A nanobody against the putative 13.2 kDa HIT-like protein in the hisE 3' region

The starting design is a 124-residue nanobody (VHH): QVQLVESVGGLVQPGDSLRLSCAASGPKITFVAEAWFRQVPGKEREFVSHISYGGRTEYADSVEGRFTISRDSAKRTVYLQMNTLAPEDTAAYYCAARYYSSSARIKLGNVDSWGQGTLVTVSS

Its target is the HIT-like protein: MSNKSYDGNNIFAQILRGELPCEKVHENERVLAFYDKYPDAPVHILVVPKSQYTSYDDFILKASAEEIVNFFKTVREITHKYNGYRLVTNYGENGEQVIPHFHVNILGGKRLGKHVSL

A model of the two together, with the target as the first chain:
């Protein structure tokens, strides 16, 4: 299937193309991680695959087993130095996904409180 | 680089309606949130409403039920429909966009682009 549903104008796509800057945390051949510009916690890192997956659902359905394993091992490469953290990925309207490029938020650096606020 | 331009506001009477628009130009960056704020002279700029990338809306308590935010993505334009206007709604209205973030939550400290502001005066 083509990438017709992928919106290449999202901020992560532009960062990945080098069109916009980021404060890089880690990078390998398939993954880029960088600090959120407006962090929600003392540690707030965004981990994104370089390939054009729109969401967690899209990533799991379309990525190879090797890419999936590499992605989460890369997350672990980043998180191993923190004393507790939360991994969050949002999907769809109810999950409040706002950037249509799959990513995982690493949140930490303090006690994080409730999972959600209703 | 992203530029936001509000429509001209106006002078209206209590109970009137007014629709503001905010058109975006410049780089084709998909916004994670678009919002309206307002400022009464001598006070802090305050949140009015936002609309997230997915279309979820939120409103300040003072305007809920009277104001509606909406978006026309094809025109890169966000609207604020203001109904049942009262003198306390008199303010400079600013549109705002957020795109450099994983979160749609928009507040004064995390806005990436602001409009120039447009004055709405509701006579007393």

Numbering runs sequentially along each chain, not by an antibody scheme. The binder's CDR1 hydrogen-bonds to target D7, N9 and Q14, while CDR2 meets target E96, V98 and P100. CDR3 gathers around the target loop bearing D36, K37 and Y38. All structures come from a model, and all binding effects are predicted from them rather than measured. Every change is made in the binder, on the best design so far, called the incumbent.

With Y53->K + N110->K, the binder is predicted to hold the target about as before. In CDR2, K53 keeps the tyrosine's contact with target V98 but loses P100. In CDR3, K110 stays against target Y38 and adds a hydrogen bond to the P39 backbone. These effects may offset each other, and the starting design remains the incumbent.

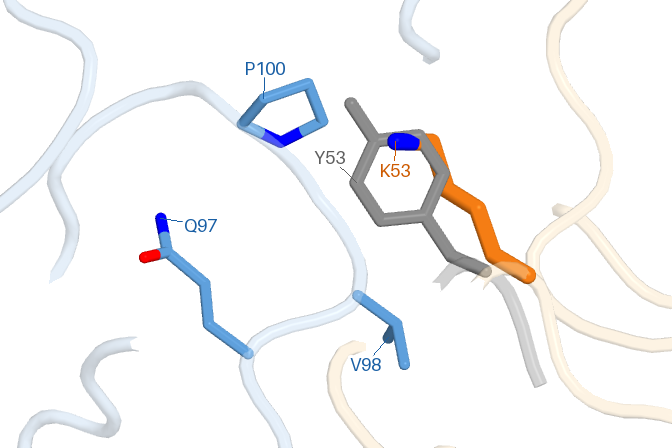
Y53->K near target Q97, V98 and P100, with the old side chain gray, the new one orange and target residues blue. In every panel, a dashed line is a polar contact in that particular model; some don't hold up in repeat predictions, and the text doesn't count them.

What R98->H produces is much tighter predicted binding, and this variant becomes the incumbent. Both side chains lie against target Y38, but elsewhere in CDR3, S101 gains a hydrogen bond to target D36 and contact with Y38, and A104 meets target E96. The shorter histidine may let the loop settle differently.

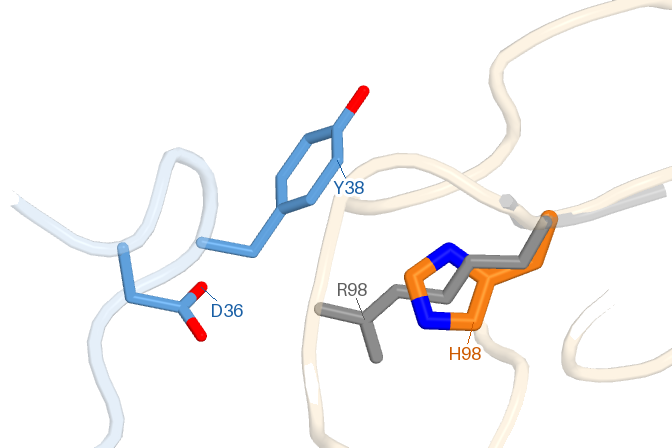
R98->H near target D36 and Y38.

For V32->Y + S102->L, the computed verdict is a large loss. In CDR1, Y32 adds target P100 to the valine's contacts with V98 and I99, while binder Y53 loses V98 and P100, perhaps through crowding. L102 trades hydrogen bonds to target D36 and N105 for contact with I99, and binder H98 leaves target Y38. Neither change is kept.

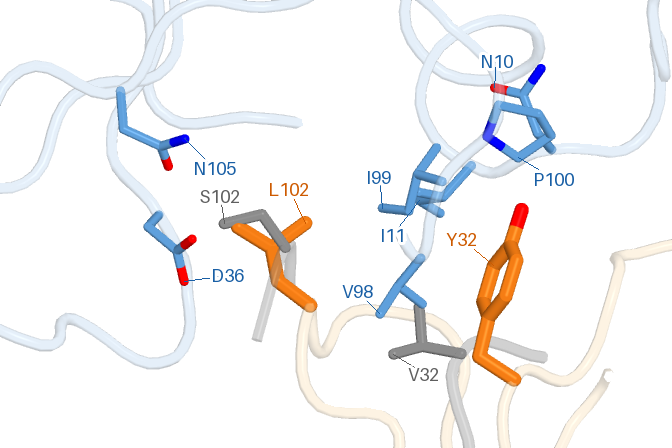
V32->Y + S102->L near target D36, V98, I99, P100 and N105.

The modelled interaction of S101->G + S102->V gains strength over the incumbent, and both changes are carried forward. The serine hydroxyls that bonded to target D36 and N105 are gone. G101 only grazes the target, while V102 rests on L46 in a target strand. A compact hydrophobic group may suit that leucine, and glycine may ease the loop's turn, but their contributions cannot be separated.

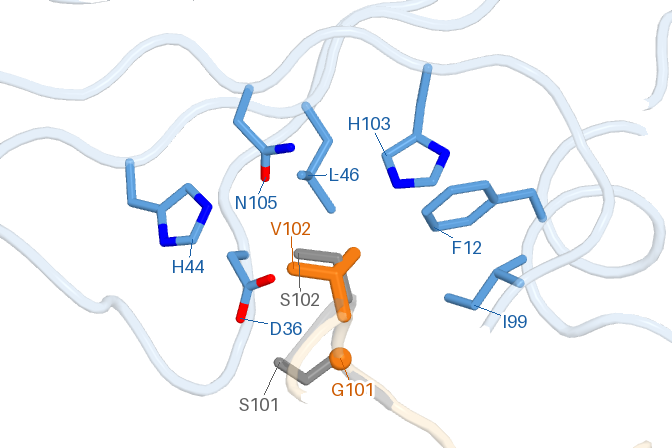
S101->G + S102->V near target D36, L46, H103 and N105.

N110->L is predicted to reduce affinity sharply and is dropped. Leucine contacts target Y38 just as asparagine does, so the contacts do not explain the loss.

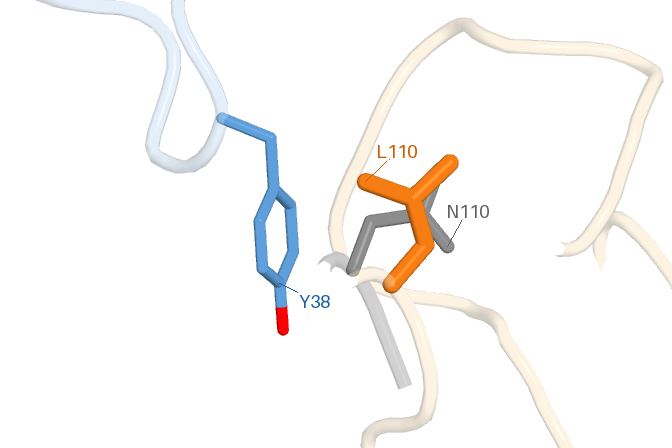
N110->L beside target Y38.

With I29->L + V102->F, the binder is expected to bind far more loosely, so the incumbent stands. In CDR1, L29 keeps target L20 and adds I11 and Q14. F102, however, loses target L46 and only skims its surroundings, while binder A104 and R105 part from target E96. The ring may be too large for the space valine occupies.

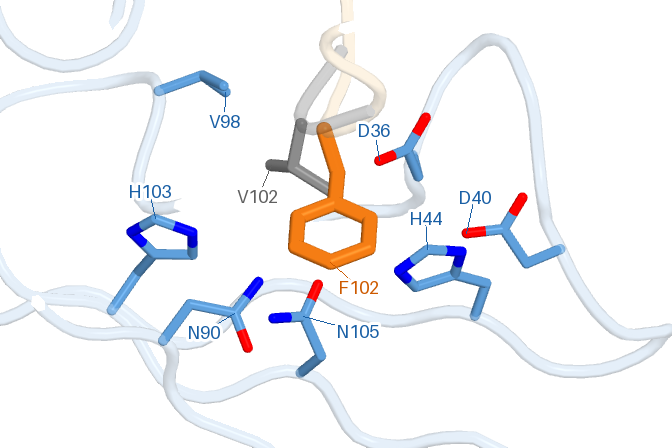
V102->F near target D36, D40, H44, H103 and N105.

H98->L + D112->S produces much weaker predicted binding and is discarded. H98 lies against target Y38, and D112 forms both a salt bridge with target K37 and a hydrogen bond to Y38. Neither replacement holds a stable contact, which probably loosens the grip of CDR3 on this loop.

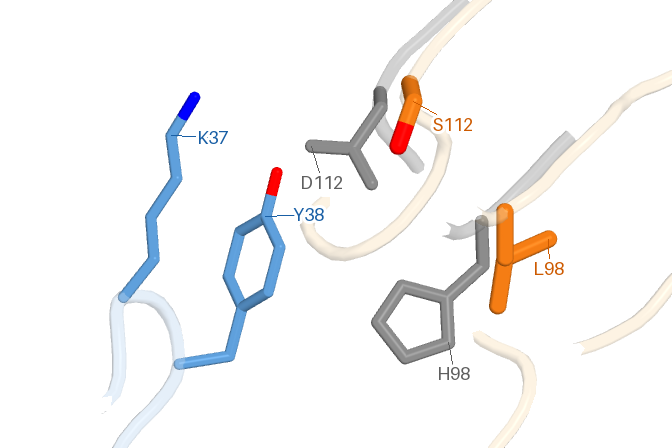
H98->L + D112->S near target K37 and Y38.

For G101->K + R105->N, the predicted verdict is a large loss, leaving the incumbent in place. Unlike glycine, K101 forms salt bridges with target D36 and D40 and bonds to the Y38 backbone. But N105 gives up the arginine's salt bridge with target E96, and binder Y53, H98 and Y100 each lose a contact. New charge pairs may not repay a disturbance across the interface.

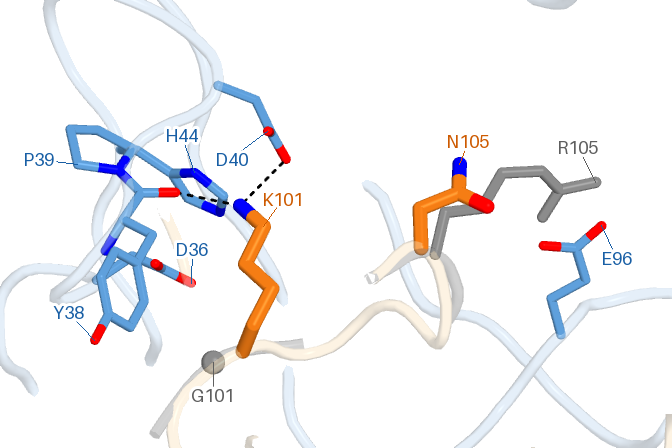
G101->K + R105->N near target D36, Y38, D40 and E96.

The computed interaction of H98->R + N110->Y gains strength, making this variant the incumbent. The restored arginine still contacts target Y38. Y110 keeps the asparagine's contact with that ring and adds a hydrogen bond to the target P39 backbone. Binder I29 gains target I11 and Q14, and binder Y100 gains Y38, although R105 loses its salt bridge to target E96. Tyrosine plausibly suits the site by pairing a ring with a polar tip, but neither change is tested alone here.

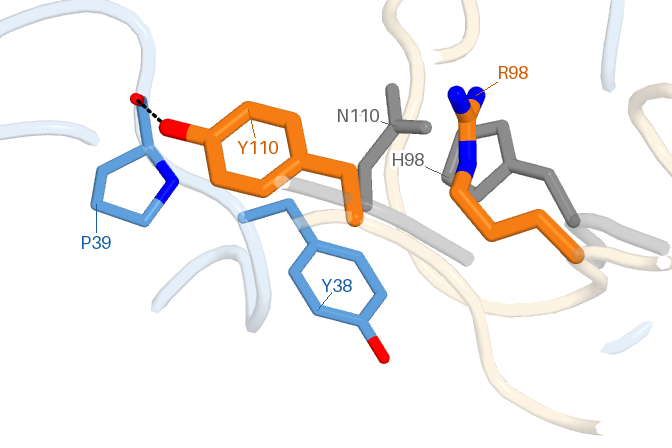
H98->R + N110->Y near target Y38 and P39.

I29->T + G101->M is predicted to reduce affinity greatly and is not kept. It shrinks a hydrophobic side chain lying on target I11 and Q14 and adds bulk near target D36, Y38 and I99. The model cannot place this binder reliably, so its new contacts are unknown.

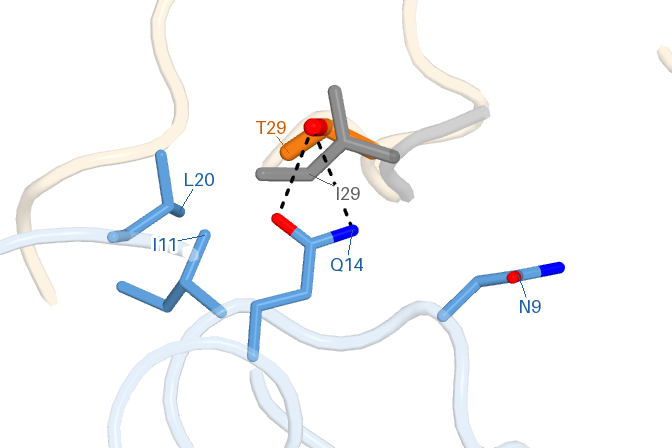
I29->T near target N9, I11, Q14 and L20.

With R98->G + Y99->L, the binder is predicted to bind far more loosely, and the incumbent stays. Glycine has no side chain to reach target Y38, and binder Y100 loses its hydrogen bond to the target P21 backbone. Position 99 only brushes the target before and after, so any effect there may act through the shape of CDR3.

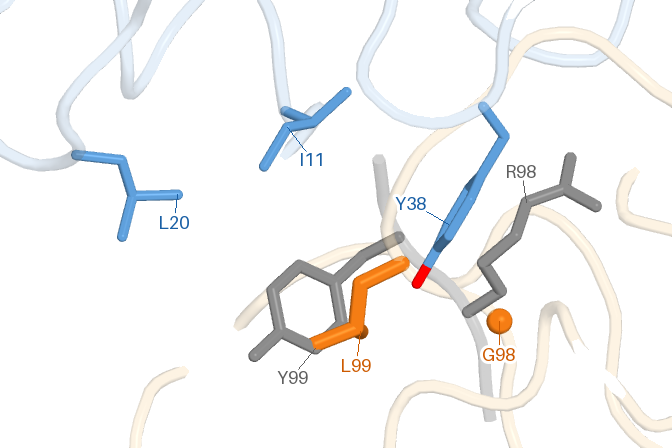
R98->G + Y99->L near target I11, L20 and Y38.

What K28->L + I29->D produces is much weaker modelled binding, and both changes are dropped. L28 contacts target N10, I11 and Q14 but lacks the earlier backbone hydrogen bond to Q14. D29 leaves target I11 and Q14 for N9, bringing its negative charge close to D7. Repulsion may explain why binder T30 also loses its hydrogen bonds to D7 and N9.

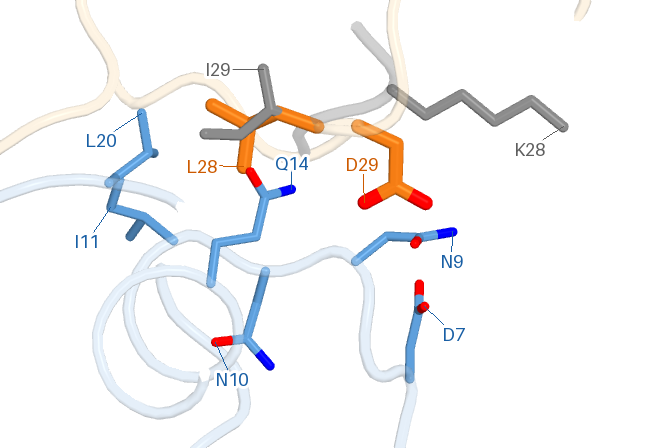
K28->L + I29->D near target D7, N9, N10, I11 and Q14.

For Y100->L, the computed verdict is a large loss, so the tyrosine stays. Leucine retains target I11 and K37 but loses Y38 and the hydrogen bond to the P21 backbone. New contacts from binder V102 to target F12 and I99 do not compensate, suggesting that position 100 needs more than a hydrophobic side chain.

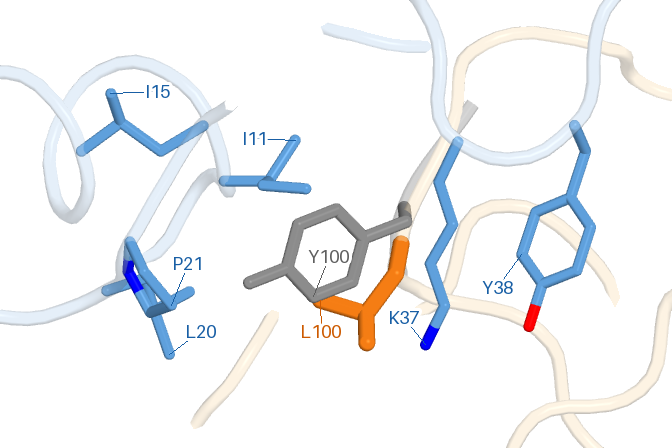
Y100->L near target I11, P21, K37 and Y38.

The predicted interaction of R98->V loses much strength against the incumbent, which is retained. Valine appears too short to reach target Y38. Binder Y100 also loses target P21 and Y38, and V102 loses its backbone bond to target D36, despite gaining F12 and I99. A salt bridge from binder R56 to target E96 does not make up the difference.

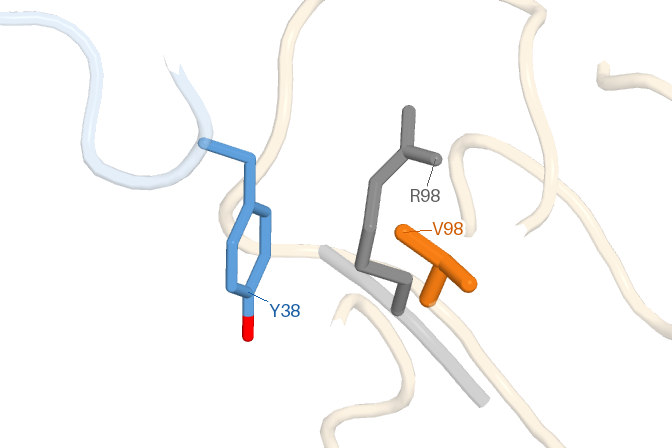
R98->V beside target Y38.

Y99->N + Y100->N is predicted to reduce affinity and is set aside. Position 99 remains peripheral, while N100 keeps target I11 and K37 but loses Y38 and P21. Binder K28 and I29 also lose contacts with the target helix. Why the penalty is milder than for Y100->L is not evident from the contacts.

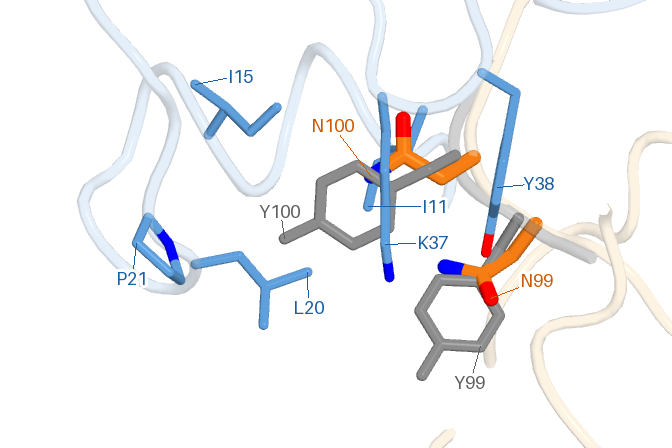
Y99->N + Y100->N near target I11, L20, P21, K37 and Y38.

With V102->K, the binder is expected to bind far more loosely, so valine is kept. Lysine preserves the backbone bond to target D36, forms a salt bridge with D40 and meets N105, but abandons L46 and H103. Binder A104 also loses target E96. A close nonpolar fit seems worth more here than a charge pair.

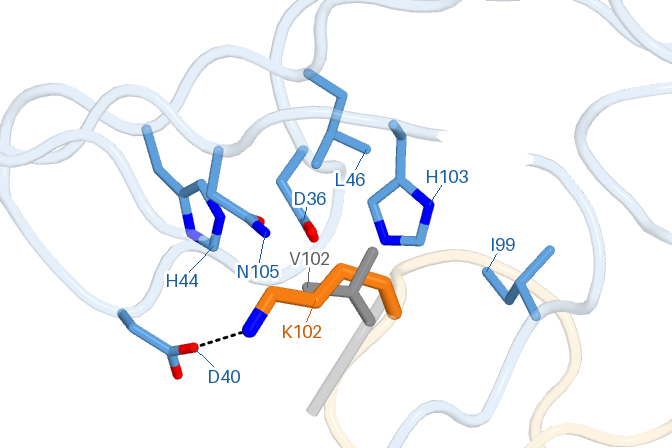
V102->K near target D36, D40, L46, H103 and N105.

R98->F + Y99->A produces much weaker predicted binding and is not adopted. Although aromatic, F98 does not maintain the arginine's contact with target Y38, and A99 stays marginal. Binder Y100 loses target P21 and binder A104 loses E96, while R105 gains a salt bridge with target D40, which suggests a shifted CDR3.

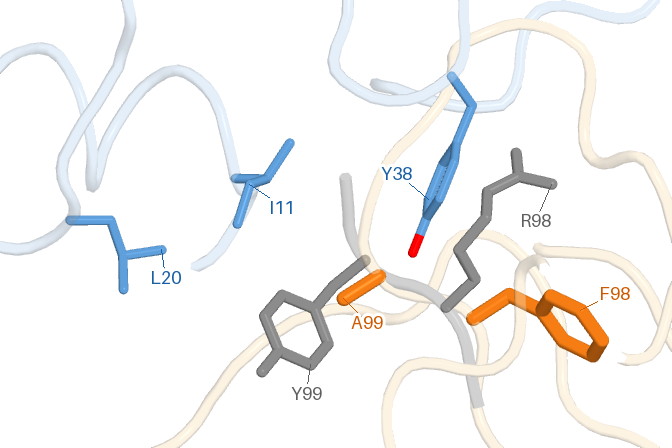
R98->F + Y99->A near target I11, L20 and Y38.

The best design overall carries S101->G + S102->V + N110->Y, with position 98 back at arginine. Its interface is modelled with confidence, and it is predicted to bind far more tightly than the start.

Its sequence is: QVQLVESVGGLVQPGDSLRLSCAASGPKITFVAEAWFRQVPGKEREFVSHISYGGRTEYADSVEGRFTISRDSAKRTVYLQMNTLAPEDTAAYYCAARYYGVSARIKLGYVDSWGQGTLVTVSS

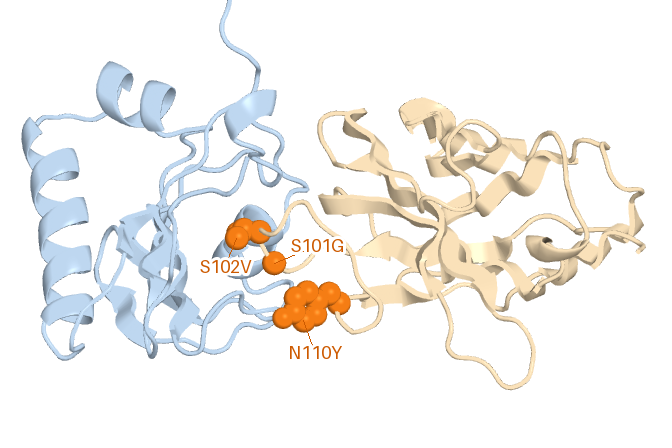
The final complex, with the target pale blue, the binder pale orange and side chains that differ from the start as orange spheres.

The predictions favor a CDR3 that surrounds target Y38, using tyrosines at 100 and 110 that also bond to the target backbone, D112 paired with target K37, and arginine or histidine at 98. They favor a compact valine at 102, against target L46 and H103, together with glycine at 101. In CDR1, the preferred design keeps hydrophobic I29 on the target helix and the hydrogen bonds of K28 and T30, while binder V32 and Y53 cover target V98 to P100. The predictions disfavor valine at 98, leucine at 100 or 110, and lysine at 102. On the weaker evidence of paired changes, they also argue against bulk at 101 or 102, other nonpolar residues at 98, loss of D112, and a negative charge near target D7.